Student: The target is the tRNA threonylcarbamoyladenosine biosynthesis protein TsaE from a Candidatus Magasanikbacteria bacterium.

Target sequence: MKPETHIIDTEEDMVTLGASLAETLSGGDVILLKGNLGAGKTTIAKGIAKGLNVTEVITSPTFTYMQVYPANLTEKGITQLVHIDTYRAENQQALENIGIMEFLFDKETVSIIEWPEKIYTLIKDRSYIDISIQHTKENSRKITIIQNKKK

Starting minibinder: SFSPEMREFIEEMRRLGANPRVRVVLSERGVDLLRELIRQDPELFMELRDRFRSNRGVHRVFQEILREHQ

Co-folded model of the target and the binder:
């Protein structure tokens, strides 16, 4: 698939990009967020949540692996957003032991994974959306979105 | 008194427990801090546990730690 590229100069525009992406999502979609600390991963996640009509505030978890939020996008049957952060996980087995795969790819669920490196082998043969966030100049970000098809 | 990390953890747990519509799975570090908390302040541990009554996964972790402490 061809990469989609955006240059984002403000936090507000990052939220808007996330909300626009949410319009294209279906139940079972998995989104991988890649980028350094402070790159804007949680900001784009807030945008996605907004587009899915999540009313709770999305925050970057410090002491949790996973938070499951009610969502309400009835015309697509999406009823929950799962926000997963593997930054503090010791390994893939720890994530499997907490039952992460019970939530991924569920028909009513959109999943967002920050720091996906530890779970990549669990999802690499499935369809997912890859979002990379890179600094380009002092306050700007280059966002690259790749739609990866199931093999 | 509590370390800075423990204070941050207690604040996070109170925020998460105040919103029963959001389901939560604790990290291994979060579980370790709960084990430390029951030793330091068992009354606060019980208060936090009760906030998570509707979150079966988190509440189960509290109950397992309580059994281990006894």
């Amino acid at each position: 698939m061809k990469p989609e590229t955006h240059i984002i100069d403000t936090e507000e525009d990052m939220v808007t990009l996330g909300a626009s992406l949410a319009e294209t999502l279906s139940g079972g979609d998995v989104i991988l967020l890649k980028g350094n600390l402070g790159a804007g991963k949680t900001t784009i996640a807030k945008g996605i949540a907004k587009g899915l009509n999540v009313t709770e505030v999305i925050t970057s978890p410090t002491f949790t692996y996973m938070q499951v939020y009610p969502a309400n996008l009835t015309e697509k049957g999406i009823t929950q957003l799962v926000h997963i952060d593997t930054y503090r996980a010791e390994n893939q087995q720890a994530l499997e032991n907490i039952g992460i795969m019970e939530f991924l790819f569920d028909k009513e669920t959109v999943s967002i994974i920050e720091w996906p490196e530890k779970i990549y082998t669990l999802i690499k043969d499935r369809s997912y959306i890859d979002i990379s966030i890179q600094h380009t100049k002092e306050n700007s970000r280059k966002i690259t979105i790749i739609q990866n098809k199931k093999k | 008194s509590f370390s800075p990390e423990m204070r941050e953890f207690i604040e996070e747990m109170r925020r998460l427990g105040a919103n029963p519509r959001v389901r939560v799975v604790l990290s291994e570090r979060g579980v370790d801090l709960l084990r430390e908390l029951i030793r330091q302040d068992p009354e606060l541990f019980m208060e936090l546990r009760d906030r998570f009554r509707s979150n079966r996964g988190v509440h189960r972790v509290f109950q397992e730690i309580l059994r281990e402490h006894q």

Tutor: All the structures and binding effects here come from computation, not measurement.

Student: What does L26I do in the binder's loop?

Tutor: Predicted binding is essentially unchanged. Leucine and isoleucine both just graze the target's Phe63, Thr64 and Tyr65. The binder's Arg29 gains contact with target Arg88, to no evident benefit, so we keep the starting design.

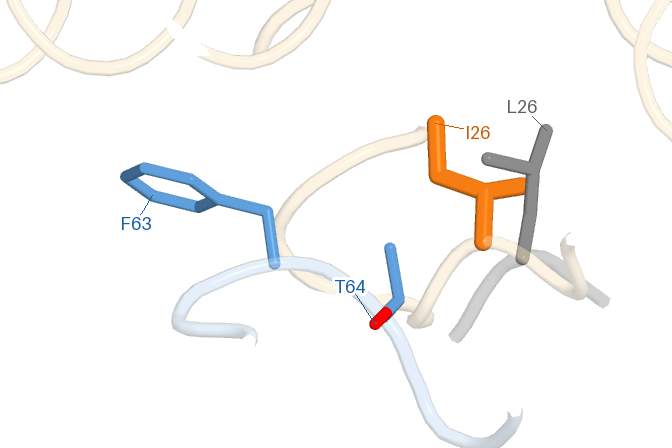
L26I near target Phe63 and Thr64, with the old side chain gray, the new one orange and target residues blue. In every panel, a dashed line is a polar contact in that particular model; the text counts only contacts that most of the models share.

Student: And L26Y at the same position?

Tutor: Predicted binding is weaker. Tyrosine rests against target Thr64, but the binder's Ser27 loses its own contact there. The bulky ring may gain its place at its neighbor's expense.

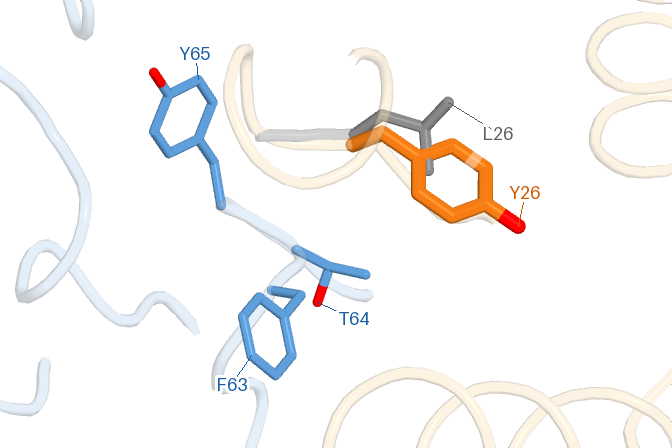
L26Y with target Phe63, Thr64 and Tyr65.

Student: What about R23M, earlier in that loop?

Tutor: It makes little difference to predicted binding. Both residues lie against target Val68 and form a backbone-to-backbone hydrogen bond with it. Methionine also reaches target Phe103, but that hydrophobic contact brings no clear gain.

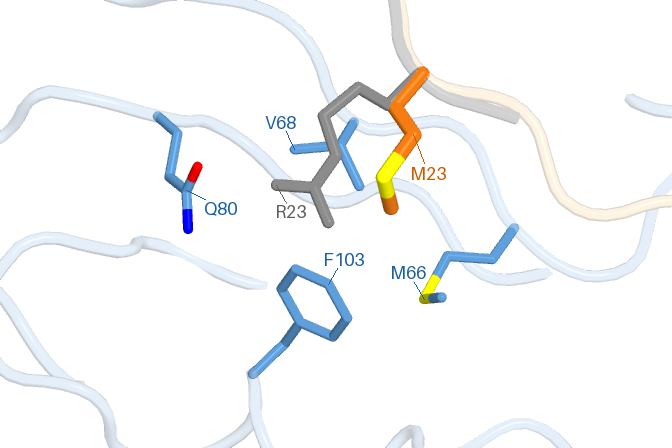
R23M with target Met66, Val68, Gln80 and Phe103.

Student: How does N19Q fare?

Tutor: Predicted binding is much stronger. In the binder's loop, Asn19 only brushes target Glu56, whereas Gln19 nestles against Glu56 and Val57 and hydrogen-bonds to the Val57 backbone. The extra methylene probably brings the amide within reach. Binder Arg29 also comes near the like-charged target Arg88, yet this becomes the working design.

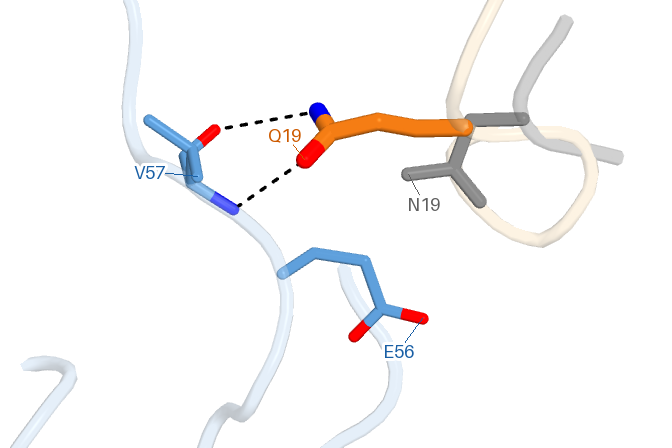
N19Q with target Glu56 and Val57.

Student: What happens with F9L/G30Y, in the first and second helices?

Tutor: The pair makes predicted binding far weaker. Leu9 loses most of the contact Phe9 has with target Phe63, while Tyr30 presses on Phe63 and Thr64. The binder's Glu8 and Glu12 gain polar contacts, but its Val25 and Ser27 lose backbone bonds to target Phe63, Tyr65 and Met66. Removing one ring or adding the other could be responsible.

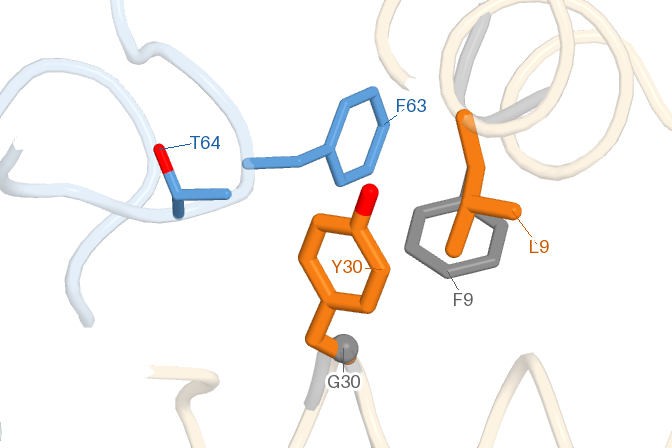
F9L/G30Y with target Phe63 and Thr64, the old binder laid onto the new pose.

Student: And V22P/L33F?

Tutor: Predicted binding is much weaker, and no reliable bound arrangement emerges. In the working design, loop residue Val22 sits against target Glu56 and Tyr69, and Leu33 in the second helix meets target Phe63. Proline might distort the loop, or phenylalanine might crowd Phe63, but we cannot separate the two.

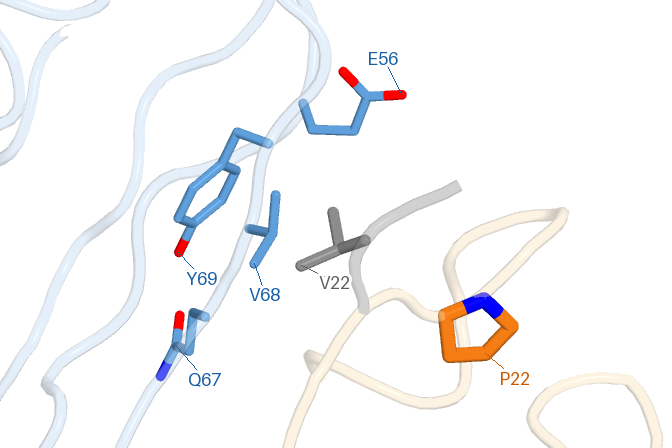
V22P laid onto the earlier pose, with target Glu56, Gln67, Val68 and Tyr69.

Student: What does P42R do in the third helix?

Tutor: Predicted binding stays about level. Neither residue has a lasting contact with the target. Binder Arg29 is no longer close to target Arg88, but the working design stands.

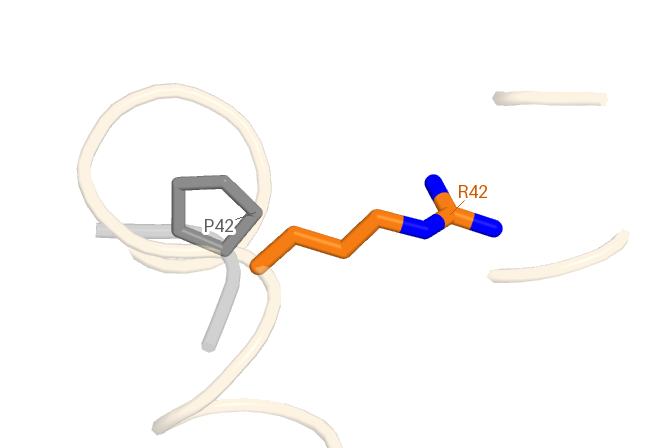
P42R, with no target residue near enough to draw.

Student: Back in the loop, what about S27P?

Tutor: Predicted binding is stronger, and we carry it forward alongside N19Q. Ser27 hydrogen-bonds to the backbone of target Phe63. Proline, lacking both a hydroxyl and a backbone NH, gives up those bonds, but keeps contact with target Thr64 and Tyr65 and adds Ile98.

Binder Val25 also loses its backbone bonds to target Tyr65 and Met66. Meanwhile, binder Glu8 forms a salt bridge with target Arg88, and binder Glu12 gains hydrogen bonds to target Thr62 and the Phe63 backbone. The ring may stiffen the loop in a shape that seats the first helix better.

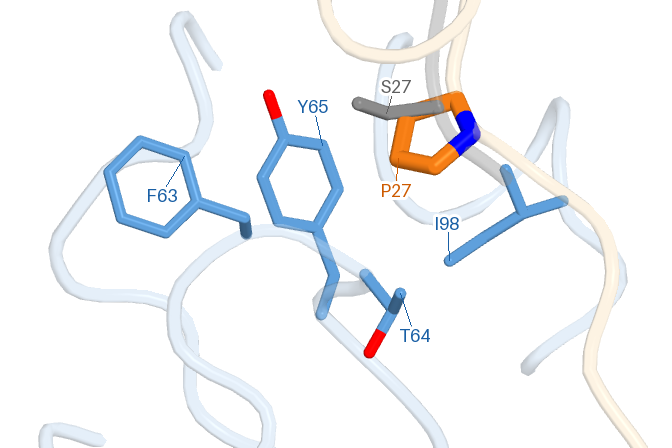
S27P with target Phe63, Thr64, Tyr65 and Ile98, the old binder laid onto the new pose.

Student: How does P42R behave on this new working design?

Tutor: Again, predicted binding hardly moves. The position still has no consistent partner on the target, so we keep proline.

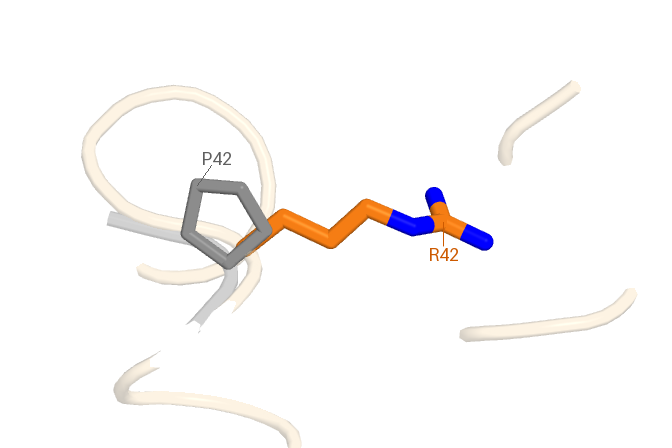
P42R, with no target residue in drawing range.

Student: What about P27E?

Tutor: Predicted binding becomes far weaker. Glu27 forms a salt bridge with target Arg88 and restores a backbone bond to Phe63, and binder Val25 regains its backbone bonds. However, the contact from position 27 to target Ile98 goes, binder Glu8 loses Arg88, and binder Glu12 loses bonds to target Thr62 and the Thr64 backbone. Together with the serine result, this suggests that the first helix's polar contacts and proline's packing are worth more than those backbone bonds.

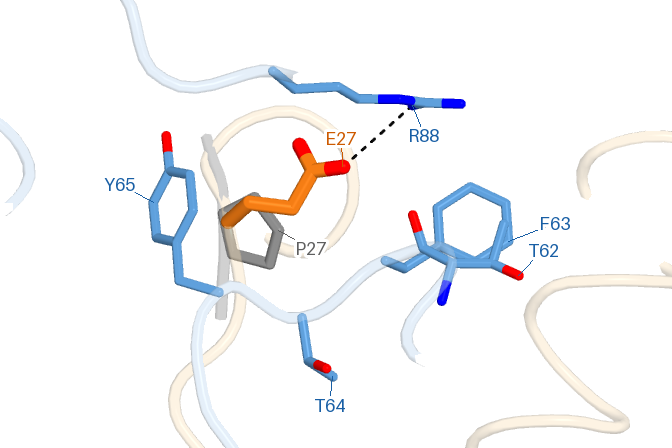
P27E with target Thr62, Phe63, Thr64, Tyr65 and Arg88, the old binder laid onto the new pose.

Student: And L44I, in the third helix?

Tutor: Predicted binding is about the same. Neither side chain engages the target steadily, and the working design keeps leucine.

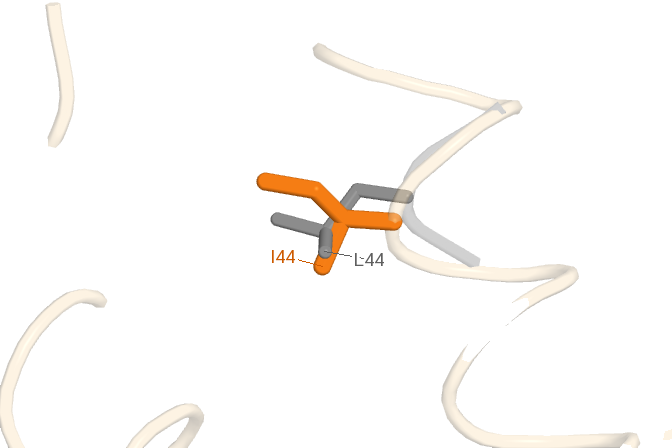
L44I, with no target residue close enough to show.

Student: What comes of E12K/L16K in the first helix?

Tutor: Much weaker predicted binding, with no dependable pose. Binder Glu12 had been hydrogen-bonding to the target's backbone from Thr62 to Thr64 and to both threonine side chains, while Leu16 lay against target Gln67. Lysine's side chain cannot accept hydrogen bonds as a carboxylate does, and at position 16 it puts a charge in place of a hydrophobic contact. Either replacement could account for the loss.

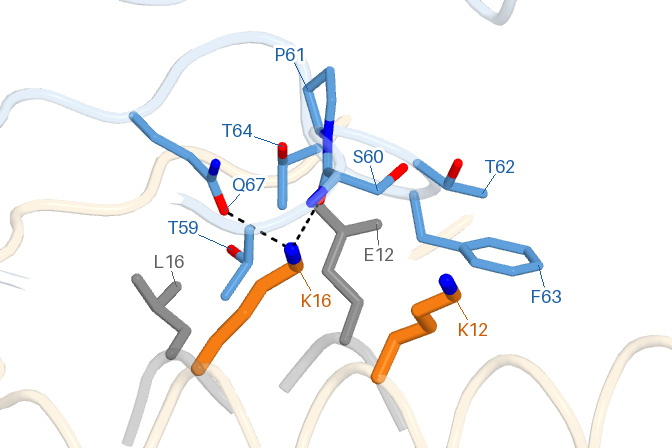
E12K/L16K with target Thr59 through Thr64 and Gln67.

Student: How about G30A/L44I?

Tutor: Predicted binding is stronger, and both replacements join the working design. Binder Gly30 has no regular target contact, while Ala30 lightly touches target Phe63. Ile44 still has none. Since L44I alone changed little, alanine is the likelier contributor, though it never appears alone. So faint a contact explains little, but alanine may also steady the second helix, as it favors helices more than glycine does.

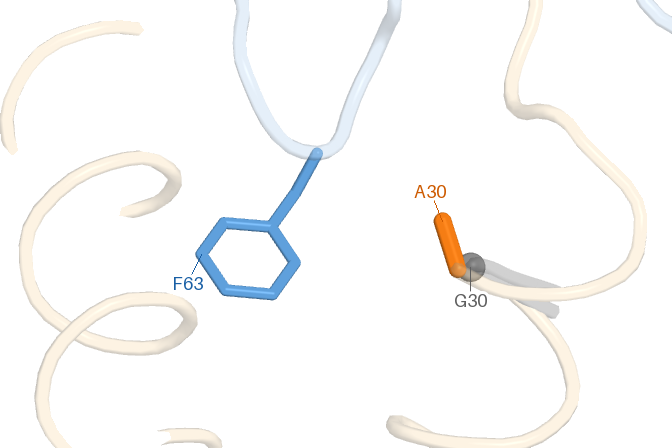
G30A beside target Phe63.

Student: What does L33I do along that helix?

Tutor: It leaves predicted binding much as it was. Both side chains sit against target Phe63, which seems to accept either shape. Leucine stays.

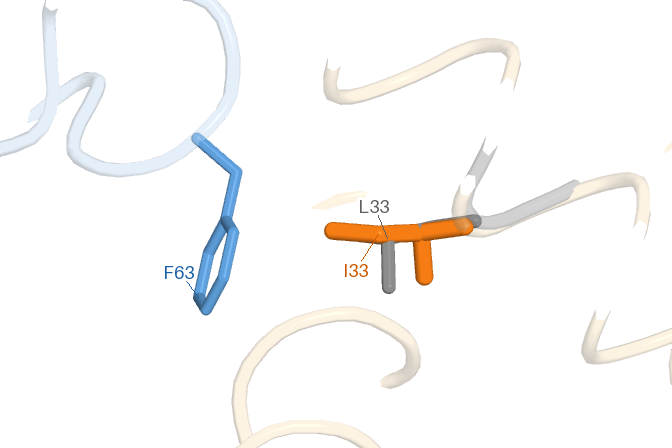
L33I beside target Phe63.

Student: And F9L/V22Y?

Tutor: Predicted binding is far weaker, and the binder finds no convincing placement. The pair removes the Phe9 ring from target Phe63 and puts a large ring where Val22 fits against target Glu56, Gln67 and Tyr69. Both designs containing F9L fare badly, as do both that replace Val22, but each carries a second replacement, so neither position is isolated.

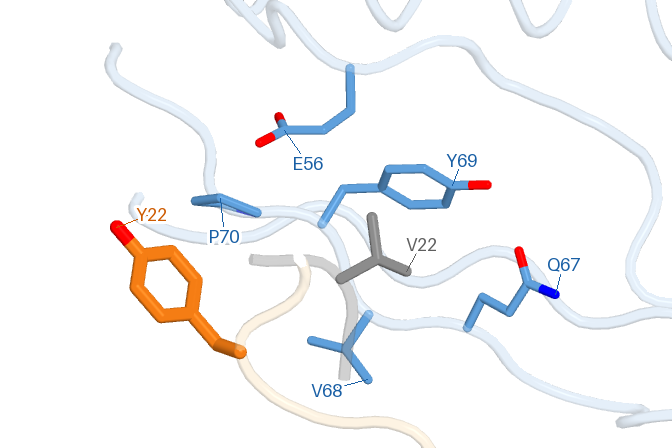
V22Y laid onto the earlier pose, with target Glu56, Gln67, Val68, Tyr69 and Pro70.

Student: What about R23V in the loop?

Tutor: There is no real change in predicted binding. Valine loses arginine's packing against target Val68 but retains the backbone hydrogen bond. Arginine, methionine and valine all make that bond, which suggests the main chain matters most here. We keep Arg23.

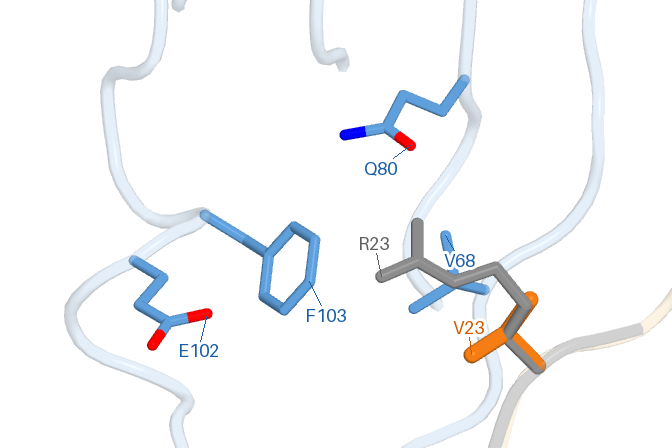
R23V with target Val68, Gln80, Glu102 and Phe103.

Student: Which design is best overall?

Tutor: The one carrying N19Q/S27P/G30A/L44I. Its predicted binding is much stronger than the starting design's, and its interface is modelled with confidence.

Final sequence: SFSPEMREFIEEMRRLGAQPRVRVVLPERAVDLLRELIRQDPEIFMELRDRFRSNRGVHRVFQEILREHQ

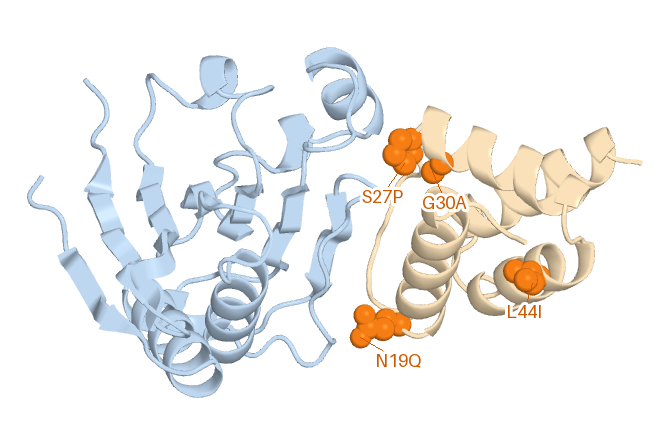
The final complex, with the target pale blue, the binder pale orange and side chains that differ from the start as orange spheres.

Student: So what does this target want from a binder?

Tutor: The predictions favor surrounding target Phe63 with hydrophobic side chains: the binder's Phe9, leucine or isoleucine at 33, and a small alanine at 30. They favor acidic residues on the first helix, with Glu12 bonding to target Thr62 through Thr64, and Glu5 and Glu8 pairing with target Arg88.

In the binder's loop, they favor Gln19 reaching the target's Val57 backbone and Pro27 against target Tyr65 and Ile98. The best design also keeps Arg21 paired with target Glu56, a compact Val22, and the backbone bond from position 23 to target Val68. Binder positions 23, 42 and 44 tolerate the replacements tried.

The predictions argue against tyrosine at 26 and glutamate at 27, despite the new contacts each makes. On the evidence of paired replacements only, they also discourage lysines at 12 and 16, leucine at 9, proline or tyrosine at 22, and large rings at 30 or 33.